Side-chain changes in a nanobody designed against a DUF4936 domain-containing protein

The target was a DUF4936 domain-containing protein from unclassified Burkholderiales: MFIYFRLTGSRATEALQRLGAMQADLRARHPGLTARLLARTDSQDSTEPTWMEVYEHAHGLSEAFLADLRAAVQALPAGLIGPRHTESFAEFRLPTGHAT

The starting nanobody, numbered sequentially along its chain, was: EVQLVESGGGLVQPGGSLRLSCAASGFTSDFYYMAWFRQAPGKEREGVSGIESKGGSTYYADSVKGRFTISSDNAKNTVYLQMNSLRPEDTAVYYCARFVLELLGGLIELGGTYWGKGTLVTVSS

Folding the sequences together gives this model.
């Protein structure tokens, strides 16, 4: 699951602390969770940088995790980050070939 | 072992100045974002200023712009916060934090976050 958003650069320091702490808490509560926070290099000098959250789990993202994520995001200070855009992808599966 | 040690806090009158230092040791990466945070009694911790290790780009909270200046001395592995025109509302414990970064092609990833123990700044008559 990929989530991207923009934010005001003057709030980037606070956002980095809050999102980092949020992801650390989610990892502690959901063993095996991959949680990553990234920024686009081409937005480094922007007044509105673009960041991305990545969440993965080997057994799929549970409803309990999704509820915890929603609650944690709702607990962030208002206006800290812009609207979050969620993209979900399934693993690419190819038919197994059979030799004759 | 990694460490961040803040120093330079103290008691100062309104309008005065202080210079905080954050000395880093044990870190192996030269790609990081270093930031100062502060926490006043009864308030949540807030970001004050930050500096990128690459390129030296700086960031400031609106409440401190024009009064505070962040800088670095790479030879000493130390980041500084020059605080001028101090006000009573600047009274807080000031923490330095290091966000270790990783370059992944066109992306930058947050690898690890490290905190110092804080230094007290009191601005009072």
């Amino acid at each position: 699951m990929f989530i991207y958003f923009r934010l005001t650069g003057s709030r980037a320091t606070e956002a980095l602390q809050r999102l980092g702490a949020m992801q650390a808490d989610l990892r502690a509560r959901h063993p095996g969770l991959t949680a990553r926070l990234l920024a686009r290099t081409d937005s480094q000098d922007s007044t509105e940088p673009t960041w991305m959250e990545v969440y993965e789990h080997a057994h799929g993202l549970s409803e309990a995790f999704l509820a915890d994520l929603r609650a944690a995001v709702q607990a962030l200070p208002a206006g800290l980050i812009g609207p979050r855009h969620t993209e979900s992808f399934a693993e690419f599966r190819l038919p197994t070939g059979h030799a004759t | 072992e990694v460490q961040l040690v803040e120093s330079g806090g103290g008691l100062v009158q309104p309008g005065g100045s202080l210079r905080l230092s954050c000395a880093a040791s044990g870190f192996t990466s030269d790609f990081y974002y270093m930031a100062w945070f502060r926490q006043a009694p009864g308030k949540e911790r807030e970001g004050v200023s930050g500096i990128e290790s690459k390129g030296g780009s700086t960031y400031y909270a609106d409440s401190v712009k024009g009064r505070f200046t962040i800088s670095s001395d790479n030879a000493k592995n130390t980041v500084y916060l020059q605080m001028n025109s101090l006000r009573p509302e600047d009274t807080a414990v000031y923490y330095c934090a290091r966000f270790v970064l990783e370059l992944l092609g066109g992306l930058i990833e947050l690898g690890g976050t490290y905190w110092g123990k804080g230094t007290l700044v009191t601005v009072s008559s």

All structures and effects on binding described here were computed, and none was measured.

The first candidate combined Y33G in CDR1, G50W in CDR2 and G106A in CDR3. Y33 had hydrogen-bonded to target T13 and lain against T13 and L16, G50 had made no steady contact, and the backbone of G106 had hydrogen-bonded to target T41. The candidate ranked far worse than the starting design, which remained the baseline. No reliable complex was modelled, so the damage could not be assigned to any one change.

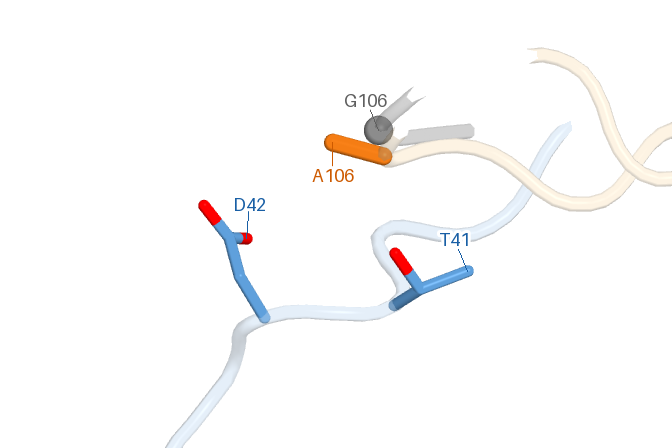
G106A is shown with target T41 and D42, with the old side chain in gray, the new one in orange and target residues in blue. In every panel, a dashed line is a polar contact in that particular model; the discussion ignores those that don't recur across predictions.

F99L and L110F were then made together in CDR3. F99 had rested on target L16 and Q17, while L110 had touched L16 and L37 and formed a backbone hydrogen bond with L37. The pair was predicted to be strongly deleterious, and the binder could not be placed with confidence. Both residues met target L16, so shrinking one while enlarging the other may have spoiled a shared fit.

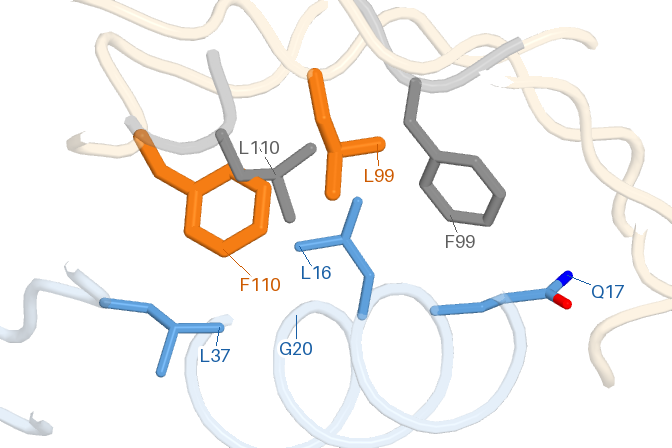
L110F and F99L are shown with target L16, Q17, G20 and L37.

F99M on its own replaced the ring that lay on the target helix at L16 and Q17. It was predicted to weaken binding greatly and left no dependable pose. Methionine is hydrophobic but flexible, which suggested that the site needed the flat, rigid face of phenylalanine.

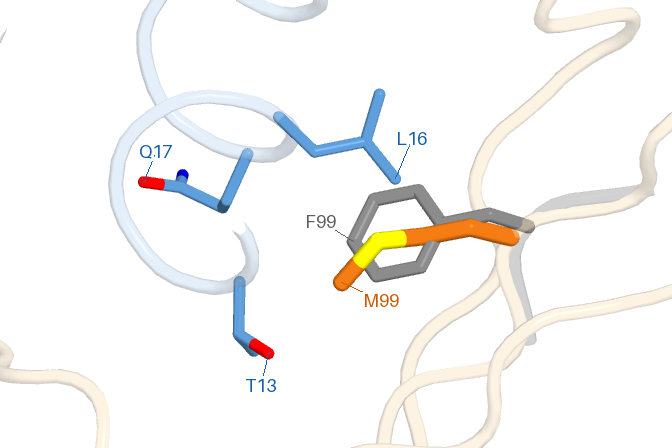
F99M is shown with target T13, L16 and Q17.

The next candidate carried S57R and Y59R in CDR2. S57 had no persistent contact, and Y59 only grazed target G9, T13 and Q44. This design ranked better and became the baseline. R57 now lay against target S46, while R59 touched A12 and hydrogen-bonded to the S46 backbone. Long side chains with hydrogen-bond donors plausibly reached a polar loop that the original residues had left unused, although the two contributions were not separated.

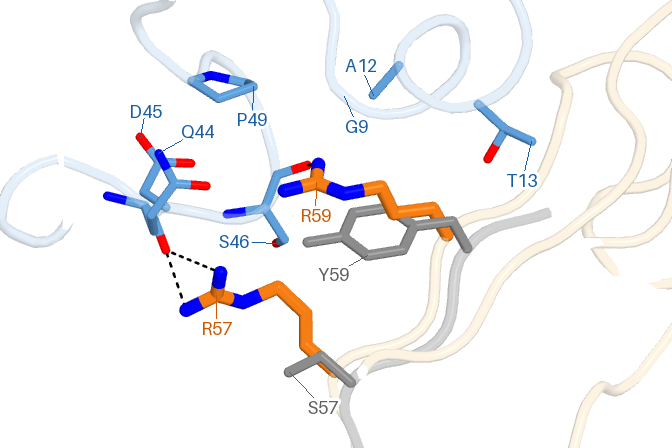
Y59R and S57R are shown with target residues including A12, Q44, D45 and S46.

L107W enlarged a CDR3 residue that had sat on L38 and R40 of a target strand. The change was predicted to be strongly deleterious and was not kept. Without a trustworthy pose, there were no contacts to explain why the larger ring fared poorly in this sequence.

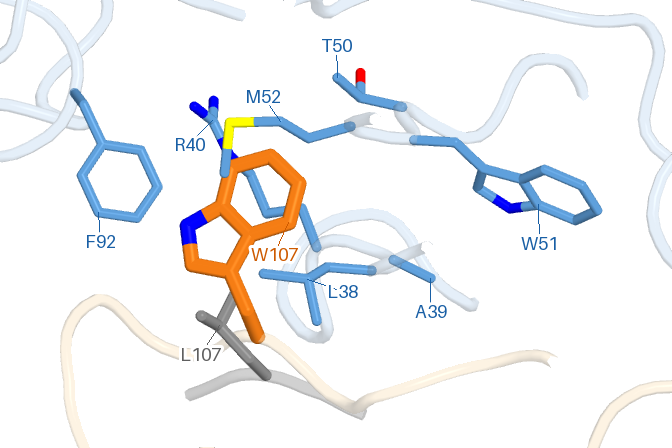
L107W is shown with target residues including L38, A39, R40 and M52.

G106S added a side chain where the binder's backbone had hydrogen-bonded to target T41. It ranked far worse, and no convincing complex emerged. Glycine allows close approach and backbone angles that other residues adopt less easily, and either property may have mattered here.

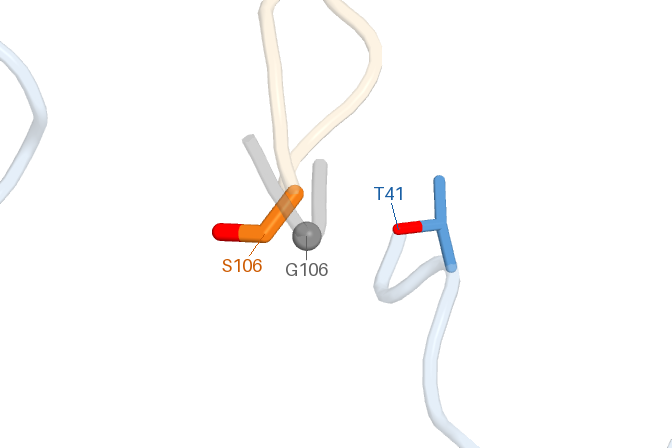
G106S is shown with target T41.

Another candidate joined Y33F, I108L and L110T. Y33 had supplied the hydrogen bond to target T13, I108 had bonded to the A39 backbone and touched T41, and L110 had covered L16 and L37. The combination was predicted to weaken binding greatly, and its placement was uncertain. Losing the tyrosine hydroxyl, moving a branch point and putting a small polar residue on a hydrophobic patch were all possible causes.

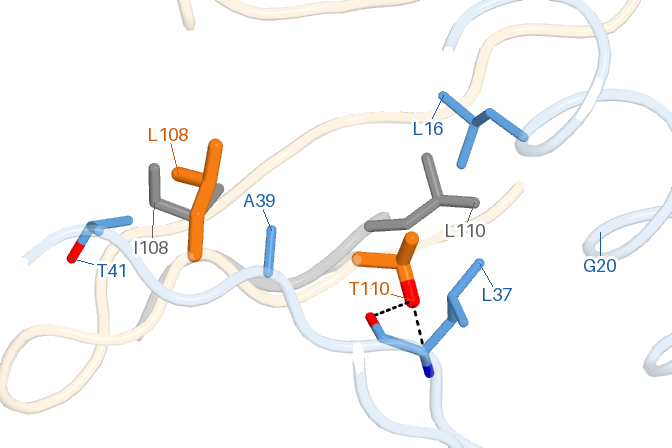
I108L and L110T are shown with target L16, G20, L37, A39 and T41.

L104R, L107W and G111L were next introduced together in CDR3. L104 had only brushed target R36, L107 had rested on L38 and R40, and G111 had no stable contact. The candidate ranked far better, and all three changes entered the baseline. W107 spread across target L38, A39, R40 and M52, whereas L111 made no steady contact and R104 sat near the like charge of R36. The broader packing offered an appealing explanation, but L107W alone had ranked far worse. One or both companions may therefore have helped the loop accommodate the ring.

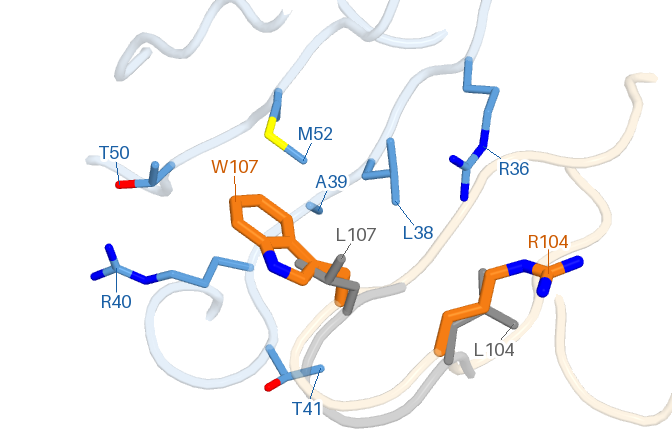
L107W and L104R are shown with target residues including R36, L38, A39, R40 and M52.

A35S in CDR1 was paired with F99Y. A35 had lightly touched target T13, and F99 had lain on L16 and Q17. The pair was predicted to be strongly deleterious. S35 still skimmed T13, but Y99 kept only L16. Elsewhere, R57 and R59 lost contacts that they made with target Q44 in this baseline, and framework D62 lost a hydrogen bond to target S10. The added hydroxyls may have been hard to accommodate against the helix, displacing the binder.

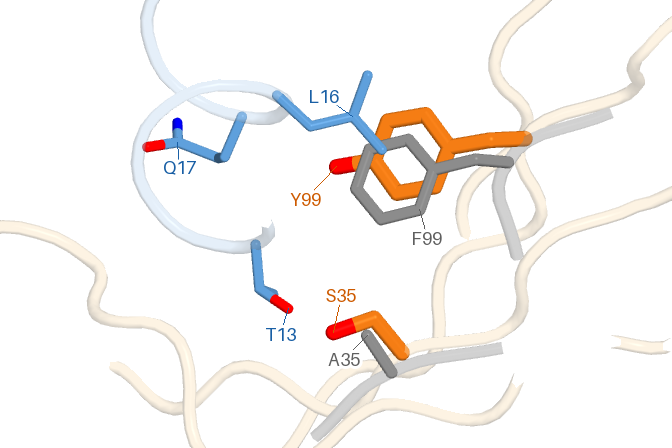
F99Y and A35S are shown with target T13, L16 and Q17.

Y33L removed the aromatic ring and hydroxyl that had engaged target T13 and L16. This candidate ranked worse. Leucine scarcely reached either residue, R57 lost its packing on target Q44, and R59 lost both A12 and its bond to the Q44 backbone. Tyrosine thus appeared to hold the helix in a way that also positioned CDR2.

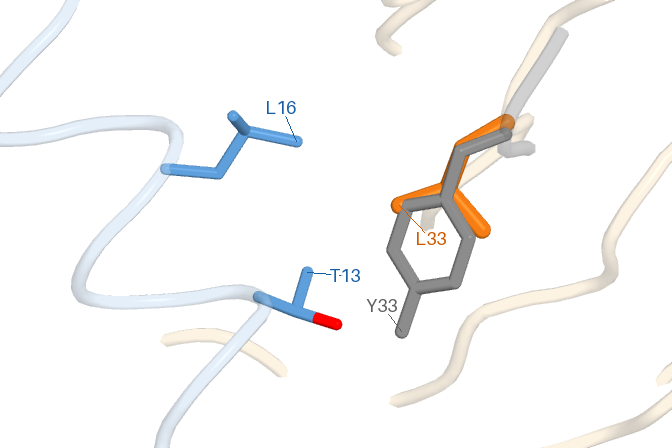
Y33L is shown with target T13 and L16.

Y33Q, R59H and F99G altered both aromatic residues on the target helix, at T13, L16 and Q17, along with the arginine that had touched A12 and hydrogen-bonded to Q44. Together they were predicted to weaken binding greatly. The binder shifted, leaving Q33 on target L16, H59 on T13 and G99 only just in reach of Q17. Framework F37 lost target T13, framework E44 lost its salt bridge to target R18, and R57 left Q44. Removing so much side-chain bulk probably unseated the helix.

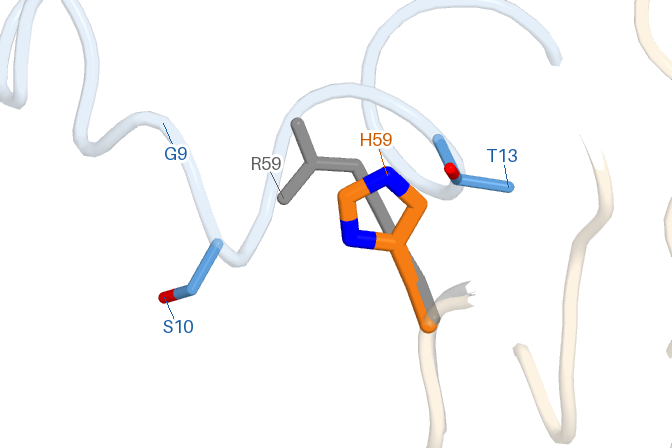
R59H is shown with target G9, S10 and T13, with the old binder laid onto the new pose.

A further candidate carried R59K, W107R and I108F. R59 had engaged target A12 and Q44, W107 had covered L38, A39, R40 and M52, and I108 had met A39 and T41. It ranked far worse and yielded no credible pose. An arginine near target R40 could have introduced repulsion while giving up hydrophobic surface, but the other changes could equally have contributed.

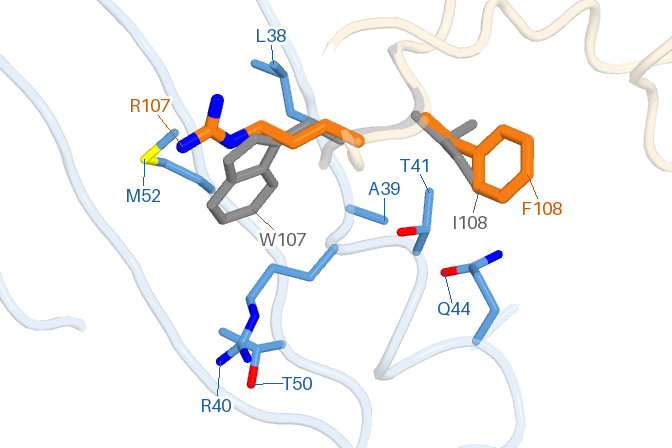
W107R and I108F are shown with target residues including L38, A39, R40, T41 and M52.

G50V placed a branched side chain at a CDR2 position that had been in marginal contact with target T13. It was predicted to be deleterious. V50 packed against T13 and I108 gained target Q44, but Y33 lost its hydrogen bond and packing with T13, and R57 lost a bond to the Q44 backbone. Valine seemed to have gained its contact at the expense of a more useful one.

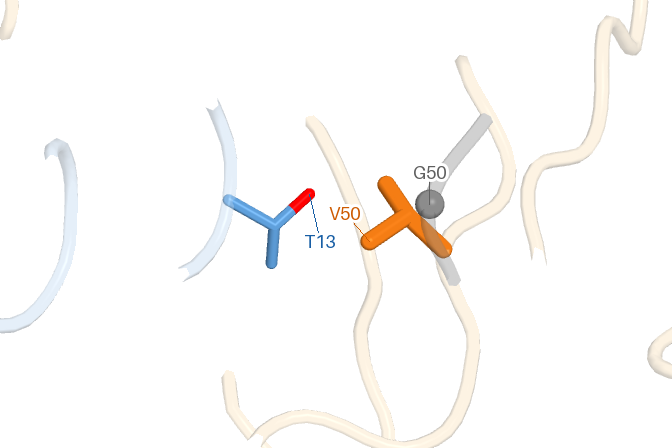
G50V is shown with target T13.

T113D changed a CDR3 residue that had no steady contact with the target. The change was predicted to be beneficial and was carried into the baseline. D113 made no lasting contact either, so the interface did not explain the gain. An effect on loop conformation or overall charge was possible.

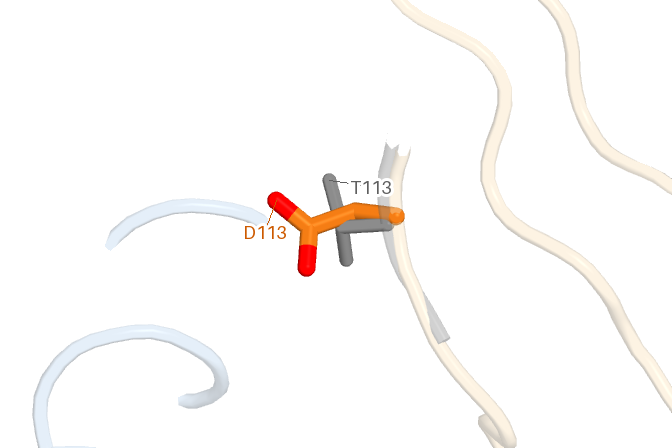
T113D is shown, with no target residue close enough to be drawn.

G105S and G106A replaced adjacent CDR3 glycines, of which the former had grazed target T41 and the latter had hydrogen-bonded to it. The candidate ranked far worse. Those contacts survived, although R57 lost its bond to the backbone of target Q44. The contacts accounted for little of so large a decline, but together with G106S the result suggested that this turn was sensitive to added side chains.

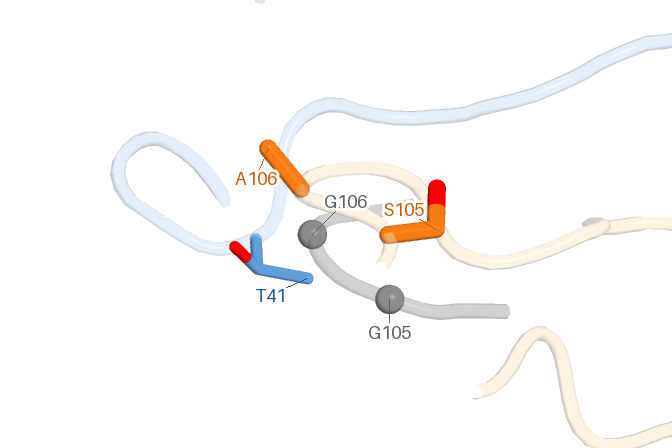
G106A and G105S are shown with target T41.

G105A, I108L and L110W were also tried together. G105 had lain at the edge of target T41, I108 had engaged A39 and T41, and L110 had engaged L16 and L37. The set was predicted to weaken binding greatly and was discarded. L108 and W110 retained their predecessors' packing partners and backbone bonds, while A105 drifted from T41 and W107 lost a contact it had made with target Y4. Subtle strain in the loop was conceivable, but the contacts gave no clear answer.

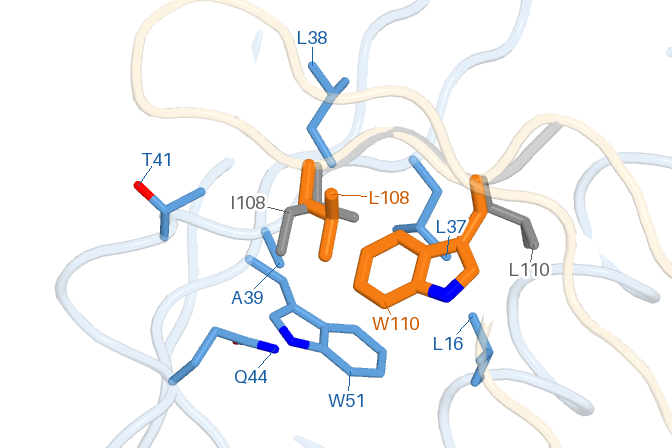
L110W and I108L are shown with target residues including L16, L37, A39 and T41.

The best design overall carried S57R, Y59R, L104R, L107W, G111L and T113D. It ranked far better than the starting nanobody and had a confidently predicted interface, in which R57 also formed a salt bridge with target D45. Its sequence was: EVQLVESGGGLVQPGGSLRLSCAASGFTSDFYYMAWFRQAPGKEREGVSGIESKGGRTRYADSVKGRFTISSDNAKNTVYLQMNSLRPEDTAVYYCARFVLELRGGWIELLGDYWGKGTLVTVSS

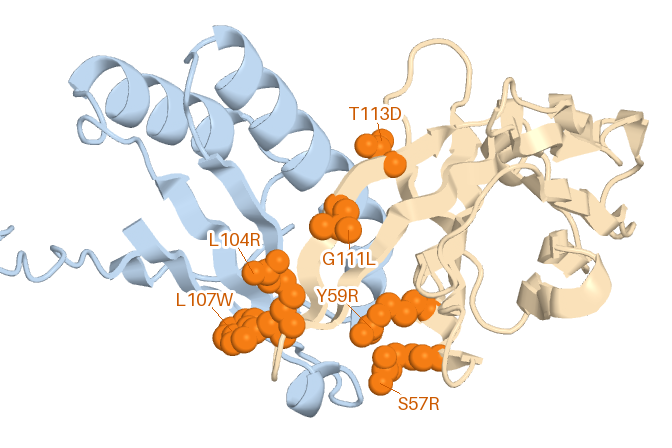
The final complex is shown with the target in pale blue, the binder in pale orange and the side chains that differ from the start as orange spheres.

Taken together, the predictions favored a binder that held both a helix and a strand of this target. At target T13, L16 and Q17, they favored tyrosine at binder position 33 for packing and hydrogen bonding, and phenylalanine at 99. Framework F37 and W115 added aromatic packing, and binder E44 paired with target R18. Along target R36 to T41, the preferred CDR3 offered backbone hydrogen bonds from G106, I108 and L110, aliphatic side chains at 108 and 110, and an acidic E109 opposite R36. Tryptophan at 107 was favored only in the company of R104 and L111. Arginines at 57 and 59, introduced as a pair, suited the polar region around target Q44 and D45, and aspartate was preferred at 113 for reasons that remained unclear.

The predictions disfavored replacing Y33 or F99, crowding target T13 from binder position 50, and adding a side chain at G106. Changes at G105, I108 and L110 also accompanied poor rankings, although these were only ever tested in combination.